The site posed a problem of mixed chemistry: a short helix exposed a phenylalanine and a leucine among charged side chains, next to a partly polar loop. A binder covering such greasy groups also takes water away from the nearby charges and has to compensate them. The target was a bacterial RNA-binding S4 domain-containing protein, and the binder was a 126-residue nanobody.

Target sequence: MEIKIKGDYITLSQILKLSGAASTGGEAKFMILDGRVRVNGRIVNQRNMKIFSGDIVEVDDGVRIKAL

Starting nanobody: EVQLVESGGGLVQPGGSLRLSCAASGRTSGILVMAWYRQAPGKGRELVAGIISDGDIEYADSVKGRFTISRDNAKNTLYLQMNSLRPEDTAVYYCVATVLVRGPRGRSGNSLRRYWGQGTLVTVSS

Folding the sequences together gives this model.
Amino acid sequence: MEIKIKGDYITLSQILKLSGAASTGGEAKFMILDGRVRVNGRIVNQRNMKIFSGDIVEVDDGVRIKAL
Amino acid sequence: EVQLVESGGGLVQPGGSLRLSCAASGRTSGILVMAWYRQAPGKGRELVAGIISDGDIEYADSVKGRFTISRDNAKNTLYLQMNSLRPEDTAVYYCVATVLVRGPRGRSGNSLRRYWGQGTLVTVSS
């Protein structure tokens, strides 16, 4: 799926919620800390990581998000 | 290194209850998340429930209201109380611990490592 970013960036937690991959901030936090989230192919643990246009966010249940 | 040993699986009738235990040993101080995953025959592994080190809990929608996760910090033991069991709950249940591994370049070099138990079989059948 593709998500258009308003402004310079969106945080990792925000894009997970906006995409529907996480229903709440708590769910987004759990997904990230459980090691289920990749940014540009790398497992990340930072909920406030800046996501820029062109970045790819993936959750290991098959959700793939391209930031535009 | 973290070792995880599950117990408490077995055969139970629909509507029944089971309590799973997961004893953690080794370098347990770095654990960020402990969770139960399950894998049904022919399916992928799915999250059942998890606890973050700060106490926040998540459940899969399919088990909310029926399953309760808890942790005994003194015993380094994770529990899953499973009530109102259904045939679709039949699976191998795995205990998982996710550990923060510090990188040499500080937080930007940190990574997450996951440790899995051997699994315990739960069969729900009449």

Structures and outcomes alike were inferred from computational predictions, and none was measured. Numbering ran sequentially along each chain, with no antibody scheme, and residues below are the binder's unless assigned to the target.

In the starting model, V33 of CDR1, framework L47, and I52 and E58 of CDR2 surrounded target F30. D54 and D56 formed salt bridges with target K29. Framework Y37 joined T98 and R114 of CDR3 in bonding to target D34, while L112 lay against target L33, I43 and N45. This nanobody was the first working design.

## Design 1: V33L/D54Q

V33L/D54Q was predicted to render the binder far less potent at binding the target than the working design. V33 had rested on target F30, L33 and D34, and D54 had paired with target K29, but the variant could not be placed reliably. Leucine may have crowded the helix, or the neutral amide may have cost a useful salt bridge. Neither mutation was kept.

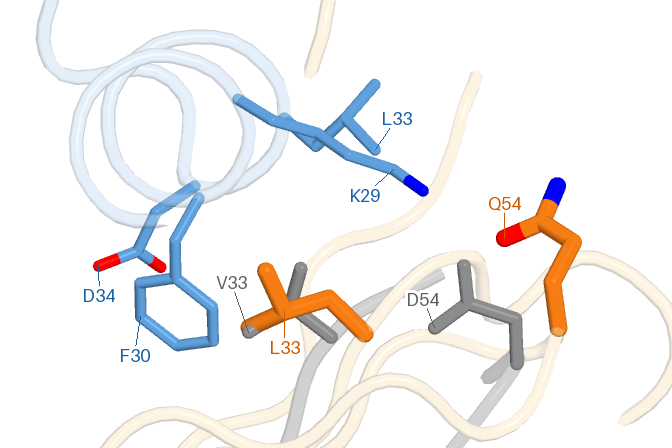
V33L/D54Q beside target K29, F30, L33 and D34, with old side chains in gray, new ones in orange and target residues in blue. Throughout, dashed lines are the polar contacts of just the one model drawn; only those that persist from model to model count as bonds in the text.

## Design 2: D56S/E58Q/S111T

With D56S/E58Q/S111T made, predicted recognition of the target improved. S56 gave up the salt bridge and only grazed target K29, while Q58 preserved the packing on target E27 and F30. In CDR3, T111 hydrogen-bonded to the backbone of target I43, where serine had made no lasting contact. That bond, or less repulsion from target E27, may have outweighed the lost ion pair. This became the working design.

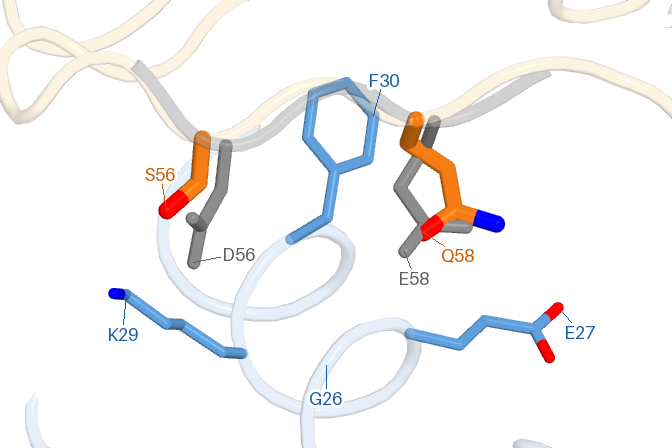
E58Q and D56S near target G26, E27, K29 and F30.

## Design 3: G50L/R114Q

The modelled interaction between the target and the G50L/R114Q variant suffered severely, and no dependable binding mode emerged. G50 of CDR2 had sat at the edge of target F30, perhaps with little room for a side chain. R114 had bonded to both the backbone and the carboxylate of target D34, and uncharged glutamine could not reproduce that salt bridge. The pair was discarded.

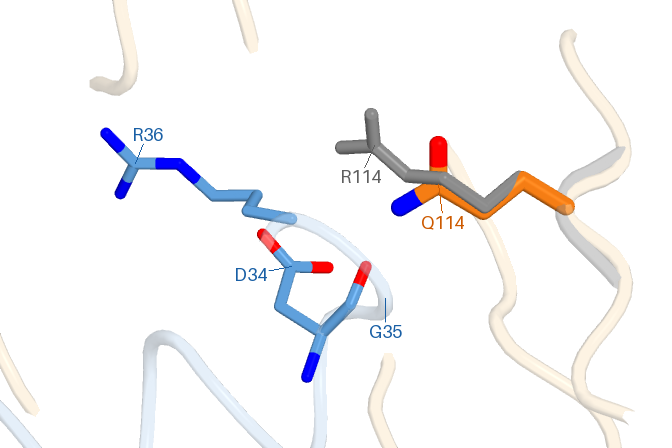
R114Q laid onto the earlier pose, beside target D34, G35 and R36.

## Design 4: L32V/V99P/S108N/N110Y

The computed grip of the L32V/V99P/S108N/N110Y variant on the target tightened. In CDR1, V32 settled against target L33, which leucine had only brushed. The mutated CDR3 positions had no consistent target contact before or after, yet R114 gained packing on target D34 and a salt bridge to target D60. Proline restricts the backbone, so an effect on loop shape was plausible, though untested alone. All four mutations were carried forward.

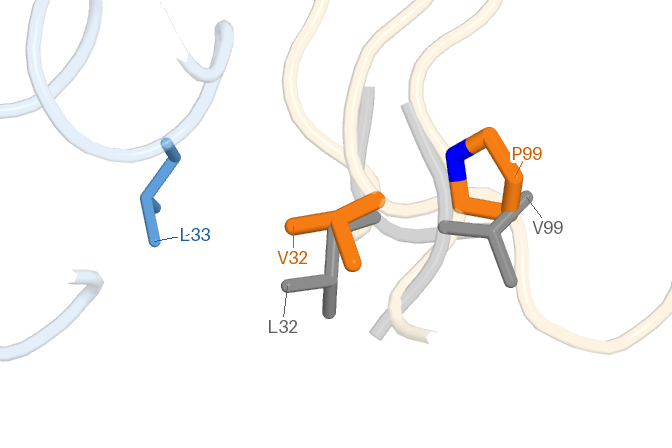
L32V and V99P shown with target L33.

## Design 5: R102Y/R105G/Y110N/T111V

Against the target, the R102Y/R105G/Y110N/T111V form was predicted to perform worse than the working design. Positions 102 and 105 still made no stable contact, the restored N110 skimmed target N45, and V111 lost threonine's by then faint touch on target I43. These small shifts in CDR3 did not explain the decline. The working design was retained.

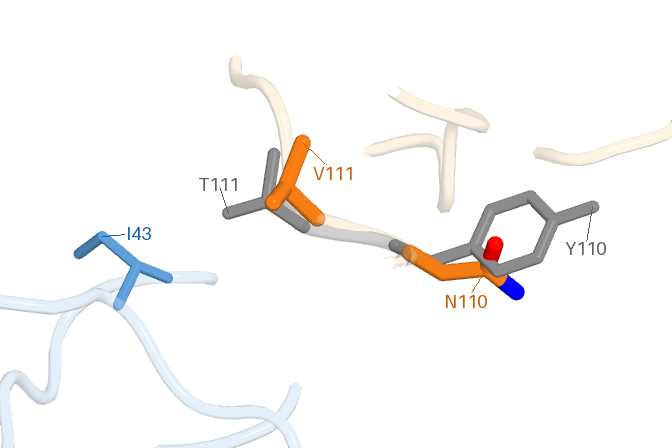
Y110N and T111V shown with target I43.

## Design 6: S56M/T98Y/L112F/R114K

S56M/T98Y/L112F/R114K left the binder much less potent in predicted binding, with no trustworthy placement. S56 had been peripheral, but T98 and R114 had both bonded to target D34, and L112 had fitted against target L33, G35 and N45. The aromatic rings may have been too bulky, and lysine, though still positive, lacked arginine's broad hydrogen-bonding head. The set was dropped.

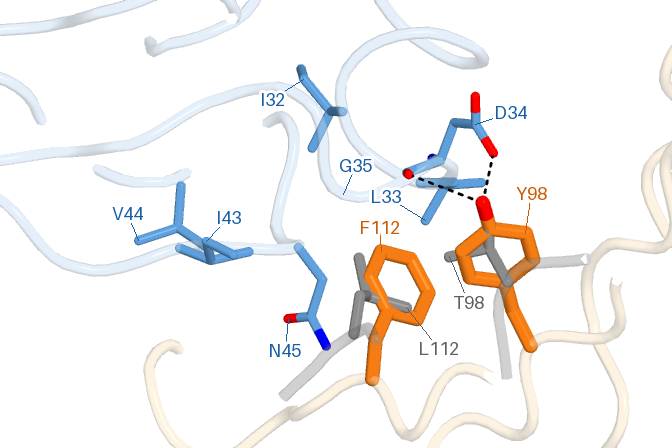
L112F and T98Y beside target L33, D34, G35, I43 and N45.

## Design 7: Q58A/L100S/T111L/R114E

Once Q58A/L100S/T111L/R114E was introduced, modelled recognition deteriorated sharply and the complex became uncertain. Q58 had leaned on target F30 and L100 of CDR3 on target N45, so smaller residues probably sacrificed packing. T111 had hardly reached target I43. R114E put a negative charge where a positive one had met target D34, a likely source of repulsion. None of these was adopted.

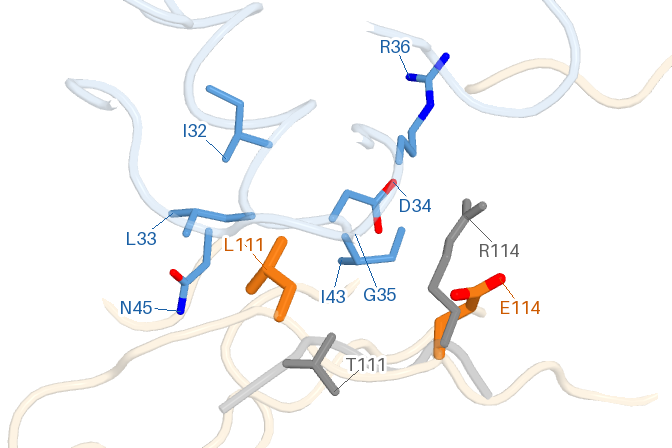
R114E and T111L laid onto the earlier pose, near target D34, R36, I43 and N45.

## Design 8: I51F/Q58Y/T98V/L112F

The predicted interaction of the I51F/Q58Y/T98V/L112F variant with the target suffered heavily, and its orientation was unresolved. Valine resembles threonine in shape but lacks the hydroxyl suited to bonding target D34. The other mutations put rings at I51 and Q58, both near target F30, and at L112, which had adjoined target L33. Lost bonding, crowding or both could have been responsible, and the working design stood.

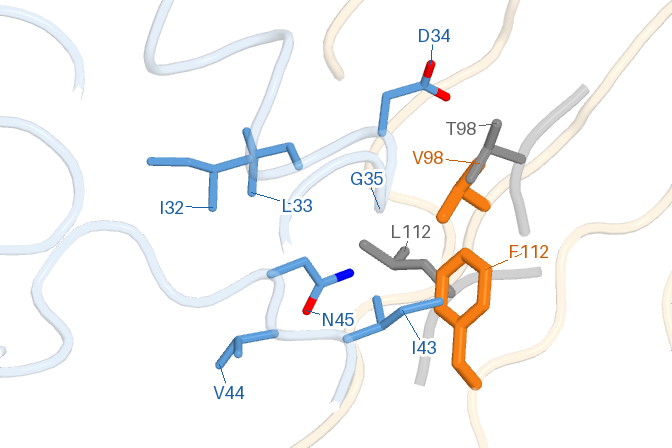
L112F and T98V with target L33, D34, G35, I43 and N45.

## Design 9: G50V/I52Y/Q58K/R114V

The expected grip of the G50V/I52Y/Q58K/R114V variant loosened greatly, leaving no credible docking arrangement. I52 had spanned target K29, F30 and L33, with G50 and Q58 also beside target F30, so the CDR2 mutations probably reshaped the surface receiving that ring. Valine at 114 also removed the charge that had paired with target D34. The variant was set aside.

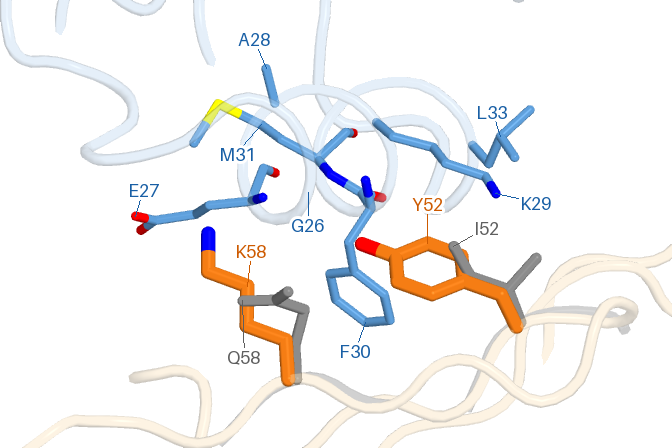
I52Y and Q58K laid onto the earlier pose, along target E27, K29, F30 and L33.

## Design 10: A35S/G50N/I52L

In the prediction, the A35S/G50N/I52L form performed far worse against the target than the working design and found no well-defined position. A35 of CDR1 and G50 had both lightly touched target F30. Larger, polar side chains may have suited that ring poorly, and leucine's different branching may have disturbed the fit of position 52 on the helix. The loss came without mutating Y37, T98 or R114, and nothing was kept.

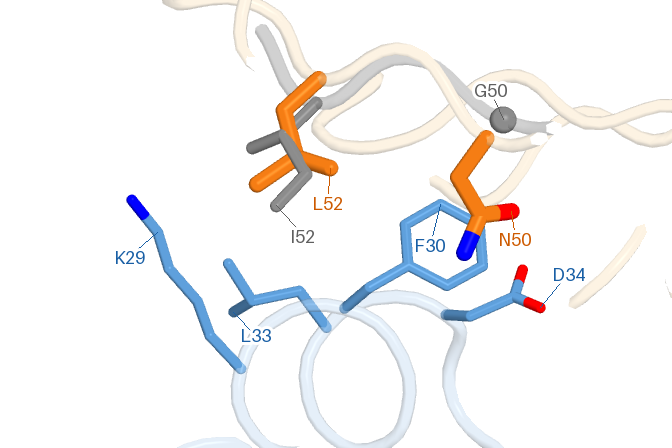
I52L and G50N laid onto the earlier pose, facing target K29, F30, L33 and D34.

## Design 11: G103D/R107P

G103D/R107P was predicted to make the binder more potent at binding the target than the working design. In CDR3, P107 nestled against target V44 and M49, where arginine had found no regular partner, and its nonpolar ring suited those side chains. Position 103 remained without a steady contact.

Nearby, R105 gained a backbone hydrogen bond to target R42, and N108 bonded to target N45 and pressed on target Q46, although R114 lost its salt bridge to target D60. The pair may have organized CDR3 against the target's loop. Both mutations entered the working design.

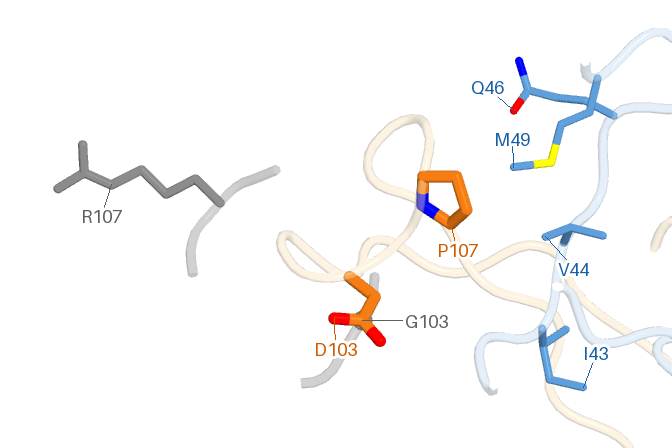
R107P and G103D, with the old binder laid onto the new pose, near target I43, V44, Q46 and M49.

## Design 12: D54G/L100Q/R114W

With D54G/L100Q/R114W in place, computed recognition deteriorated steeply, and the new contacts could not be assigned. The mutations removed the charges that had paired D54 with target K29 and R114 with target D34, and replaced the leucine lying on target N45. Losing electrostatic anchors at both ends of the helix was a plausible cause. The design was abandoned.

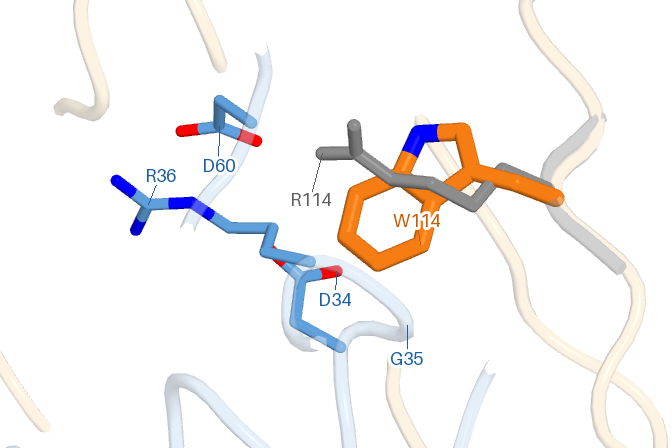
R114W laid onto the earlier pose, among target D34, G35, R36 and D60.

## Design 13: V32W/I52W/P107I

The modelled interaction between the target and the V32W/I52W/P107I variant suffered greatly, and the binder sat differently. W52 still met target K29 and L33 but left target F30, reaching target R47 and the backbone of target N45. Position 32 shifted its light contact from target L33 to target N45 and Q46, and position 107 moved from target V44 and M49 to target F52. The large indoles may not have fitted the earlier arrangement. The working design was unchanged.

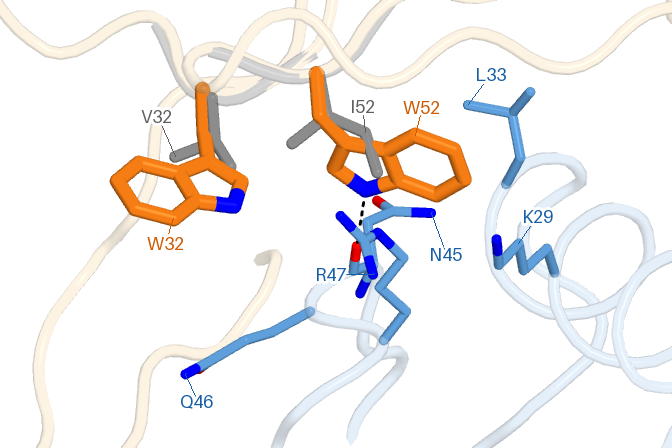
I52W and V32W, with the old binder laid onto the new pose, beside target K29, L33, N45, Q46 and R47.

## Design 14: I52Y/Q58T/T98H/L112Y

The predicted grip of the I52Y/Q58T/T98H/L112Y variant loosened drastically, and no reliable complex formed in the model. Rings replaced I52 on the target helix, T98 at target D34, and L112 between target L33 and I43, possibly overfilling those spaces. Threonine also offered less reach than Q58 toward target E27 and F30. The mutations were not retained.

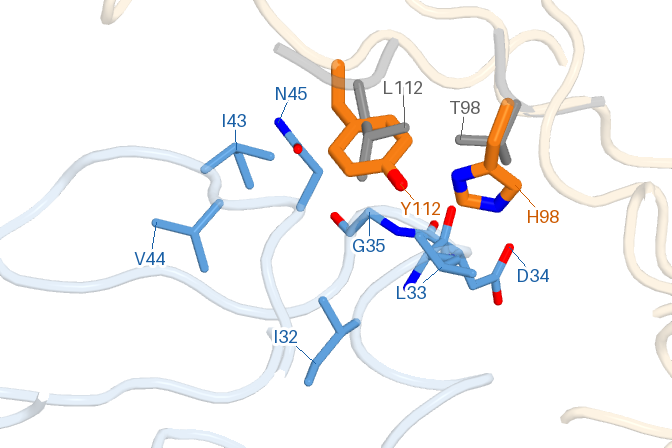
L112Y and T98H laid onto the earlier pose, by target L33, D34, G35, I43 and N45.

## Design 15: I52E/S56E/Q58E/T111I

Against the target, the I52E/S56E/Q58E/T111I form was computed to perform far worse than the working design. E52 and E56 both gained salt bridges to target K29, but position 52 lost target L33, and the restored E58 remained beside target E27 and F30. I111 lost threonine's slight contacts, P107 left target M49, and N108 released target N45 and Q46. The added ion pairs apparently could not repay the lost contacts and the likely cost of clustering acids on a greasy patch. The set was rejected.

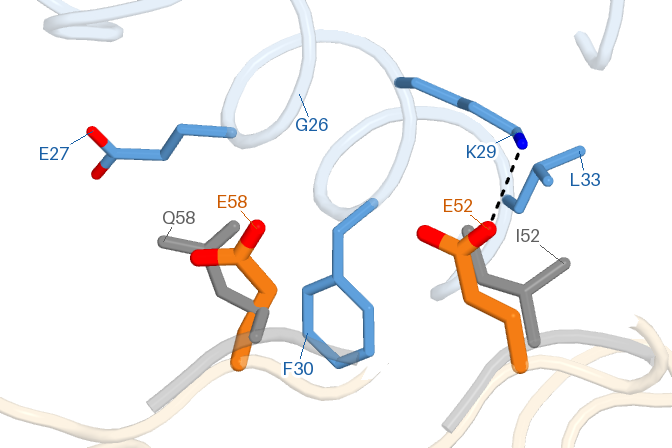
I52E and Q58E against target E27, K29, F30 and L33.

## Design 16: I51L/T98S/R114Y

I51L/T98S/R114Y was expected to render the binder far less potent at binding, and its placement was uncertain. I51 had been marginal to target F30. Serine kept a hydroxyl at 98 but lost a methyl group that may have aided packing on target D34, while tyrosine could not replace R114's salt bridge to that residue. The working design stayed.

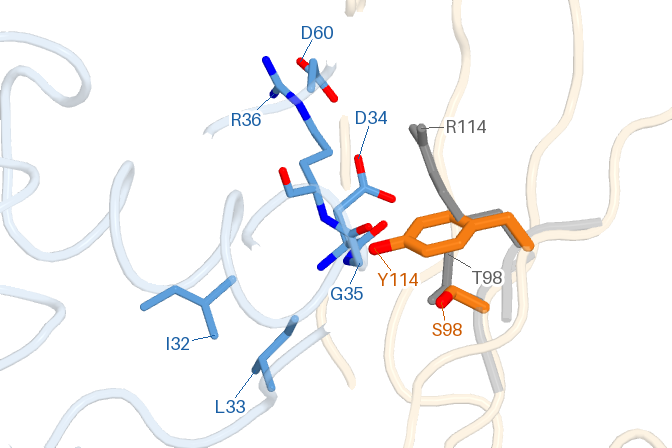
R114Y and T98S laid onto the earlier pose, around target L33, D34, G35, R36 and D60.

## Design 17: V33R/I51M

When V33R/I51M was made, predicted recognition deteriorated badly, with no convincing bound geometry. Compact V33 had lain against target F30, L33 and D34, whereas I51 had scarcely met target F30. Arginine might in principle have paired with target D34, but its length and charge probably suited this largely nonpolar spot poorly. An effect of methionine could not be excluded, and both were dropped.

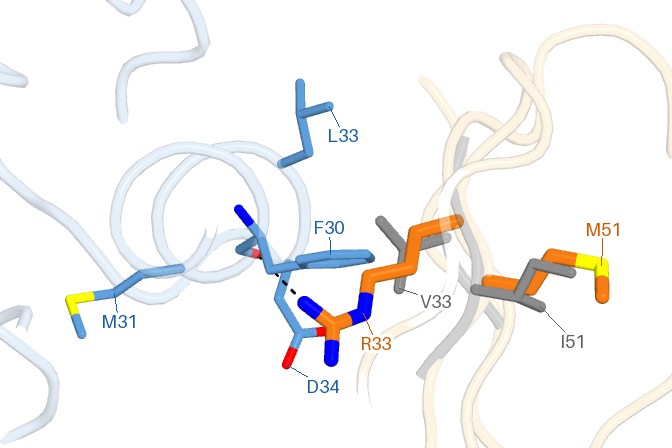
V33R and I51M next to target F30, M31, L33 and D34.

## Design 18: D54E/S56N/R114G

The computed interaction of the D54E/S56N/R114G variant with the target suffered a large decline, and the model gave no settled pose. The mutations near target K29 were chemically mild, keeping 54 acidic and 56 polar. Glycine, however, removed the whole side chain that had engaged target D34 and G35, making it the likelier, though unproven, cause. The design was not carried forward.

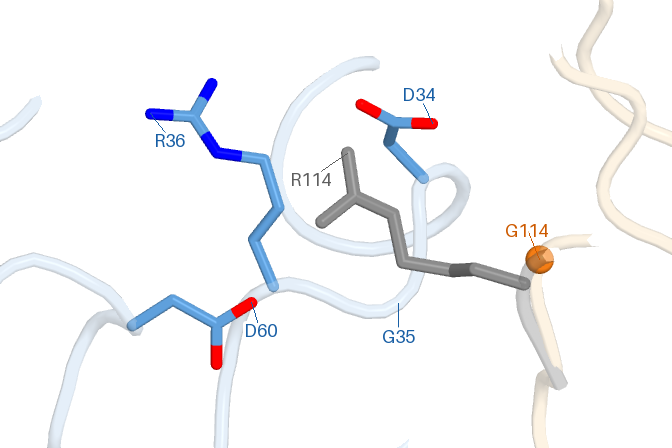
R114G with target D34, G35, R36 and D60.

## Design 19: V32A/I52L/N108R/R114Y

The modelled grip of the V32A/I52L/N108R/R114Y variant loosened severely, and its binding mode was undetermined. V32 had only skirted target L33, but I52 had covered the helix, N108 had hydrogen-bonded to target N45, and R114 had held target D34. Several parts of the interface may therefore have weakened together. The working design was kept.

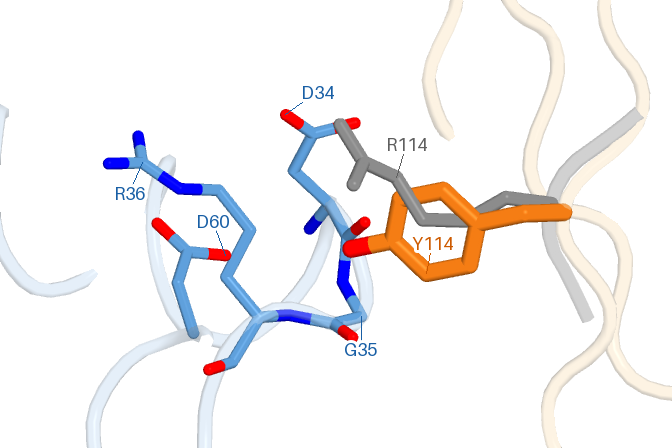
R114Y laid onto the earlier pose, near target D34, G35, R36 and D60.

## The resulting binder

Design 11 was the best overall, with a confidently modelled interface and far better predicted binding than the start. It carried D56S/E58Q/S111T, L32V/V99P/S108N/N110Y and G103D/R107P.

Final sequence: EVQLVESGGGLVQPGGSLRLSCAASGRTSGIVVMAWYRQAPGKGRELVAGIISDGSIQYADSVKGRFTISRDNAKNTLYLQMNSLRPEDTAVYYCVATPLVRDPRGPNGYTLRRYWGQGTLVTVSS

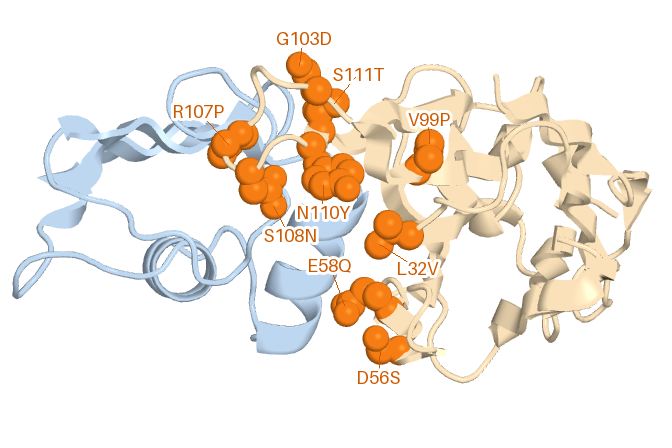
The whole final complex, with the target in pale blue, the binder in pale orange and side chains that differ from the start as orange spheres.

## What the predictions favored

Mutations always came in groups, so preferences at single positions remained inferences. Around target F30 and L33, the predictions favored aliphatic side chains at V33, L47, I52 and L112, with small A35 and G50 alongside. Target D34 was best served by hydroxyls at Y37 and T98 and by arginine at 114. Every design that replaced V33, G50, I51, I52, D54, T98, L112 or R114 fared far worse, even when the substitution was conservative.

At the rim, the favored arrangement kept D54 for target K29, with neutral, polar S56 and Q58 nearby. CDR3 extended the interface over the target's loop through nonpolar P107 on target V44 and M49, L100 and the N108 amide at target N45, and a backbone hydrogen bond between R105 and target R42.

The predictions argued against adding bulk or charge over the hydrophobic patch, stripping target D34 of its partners, and trading packing for extra salt bridges to target K29. They favored preserving the core on the helix and refining the loops around it.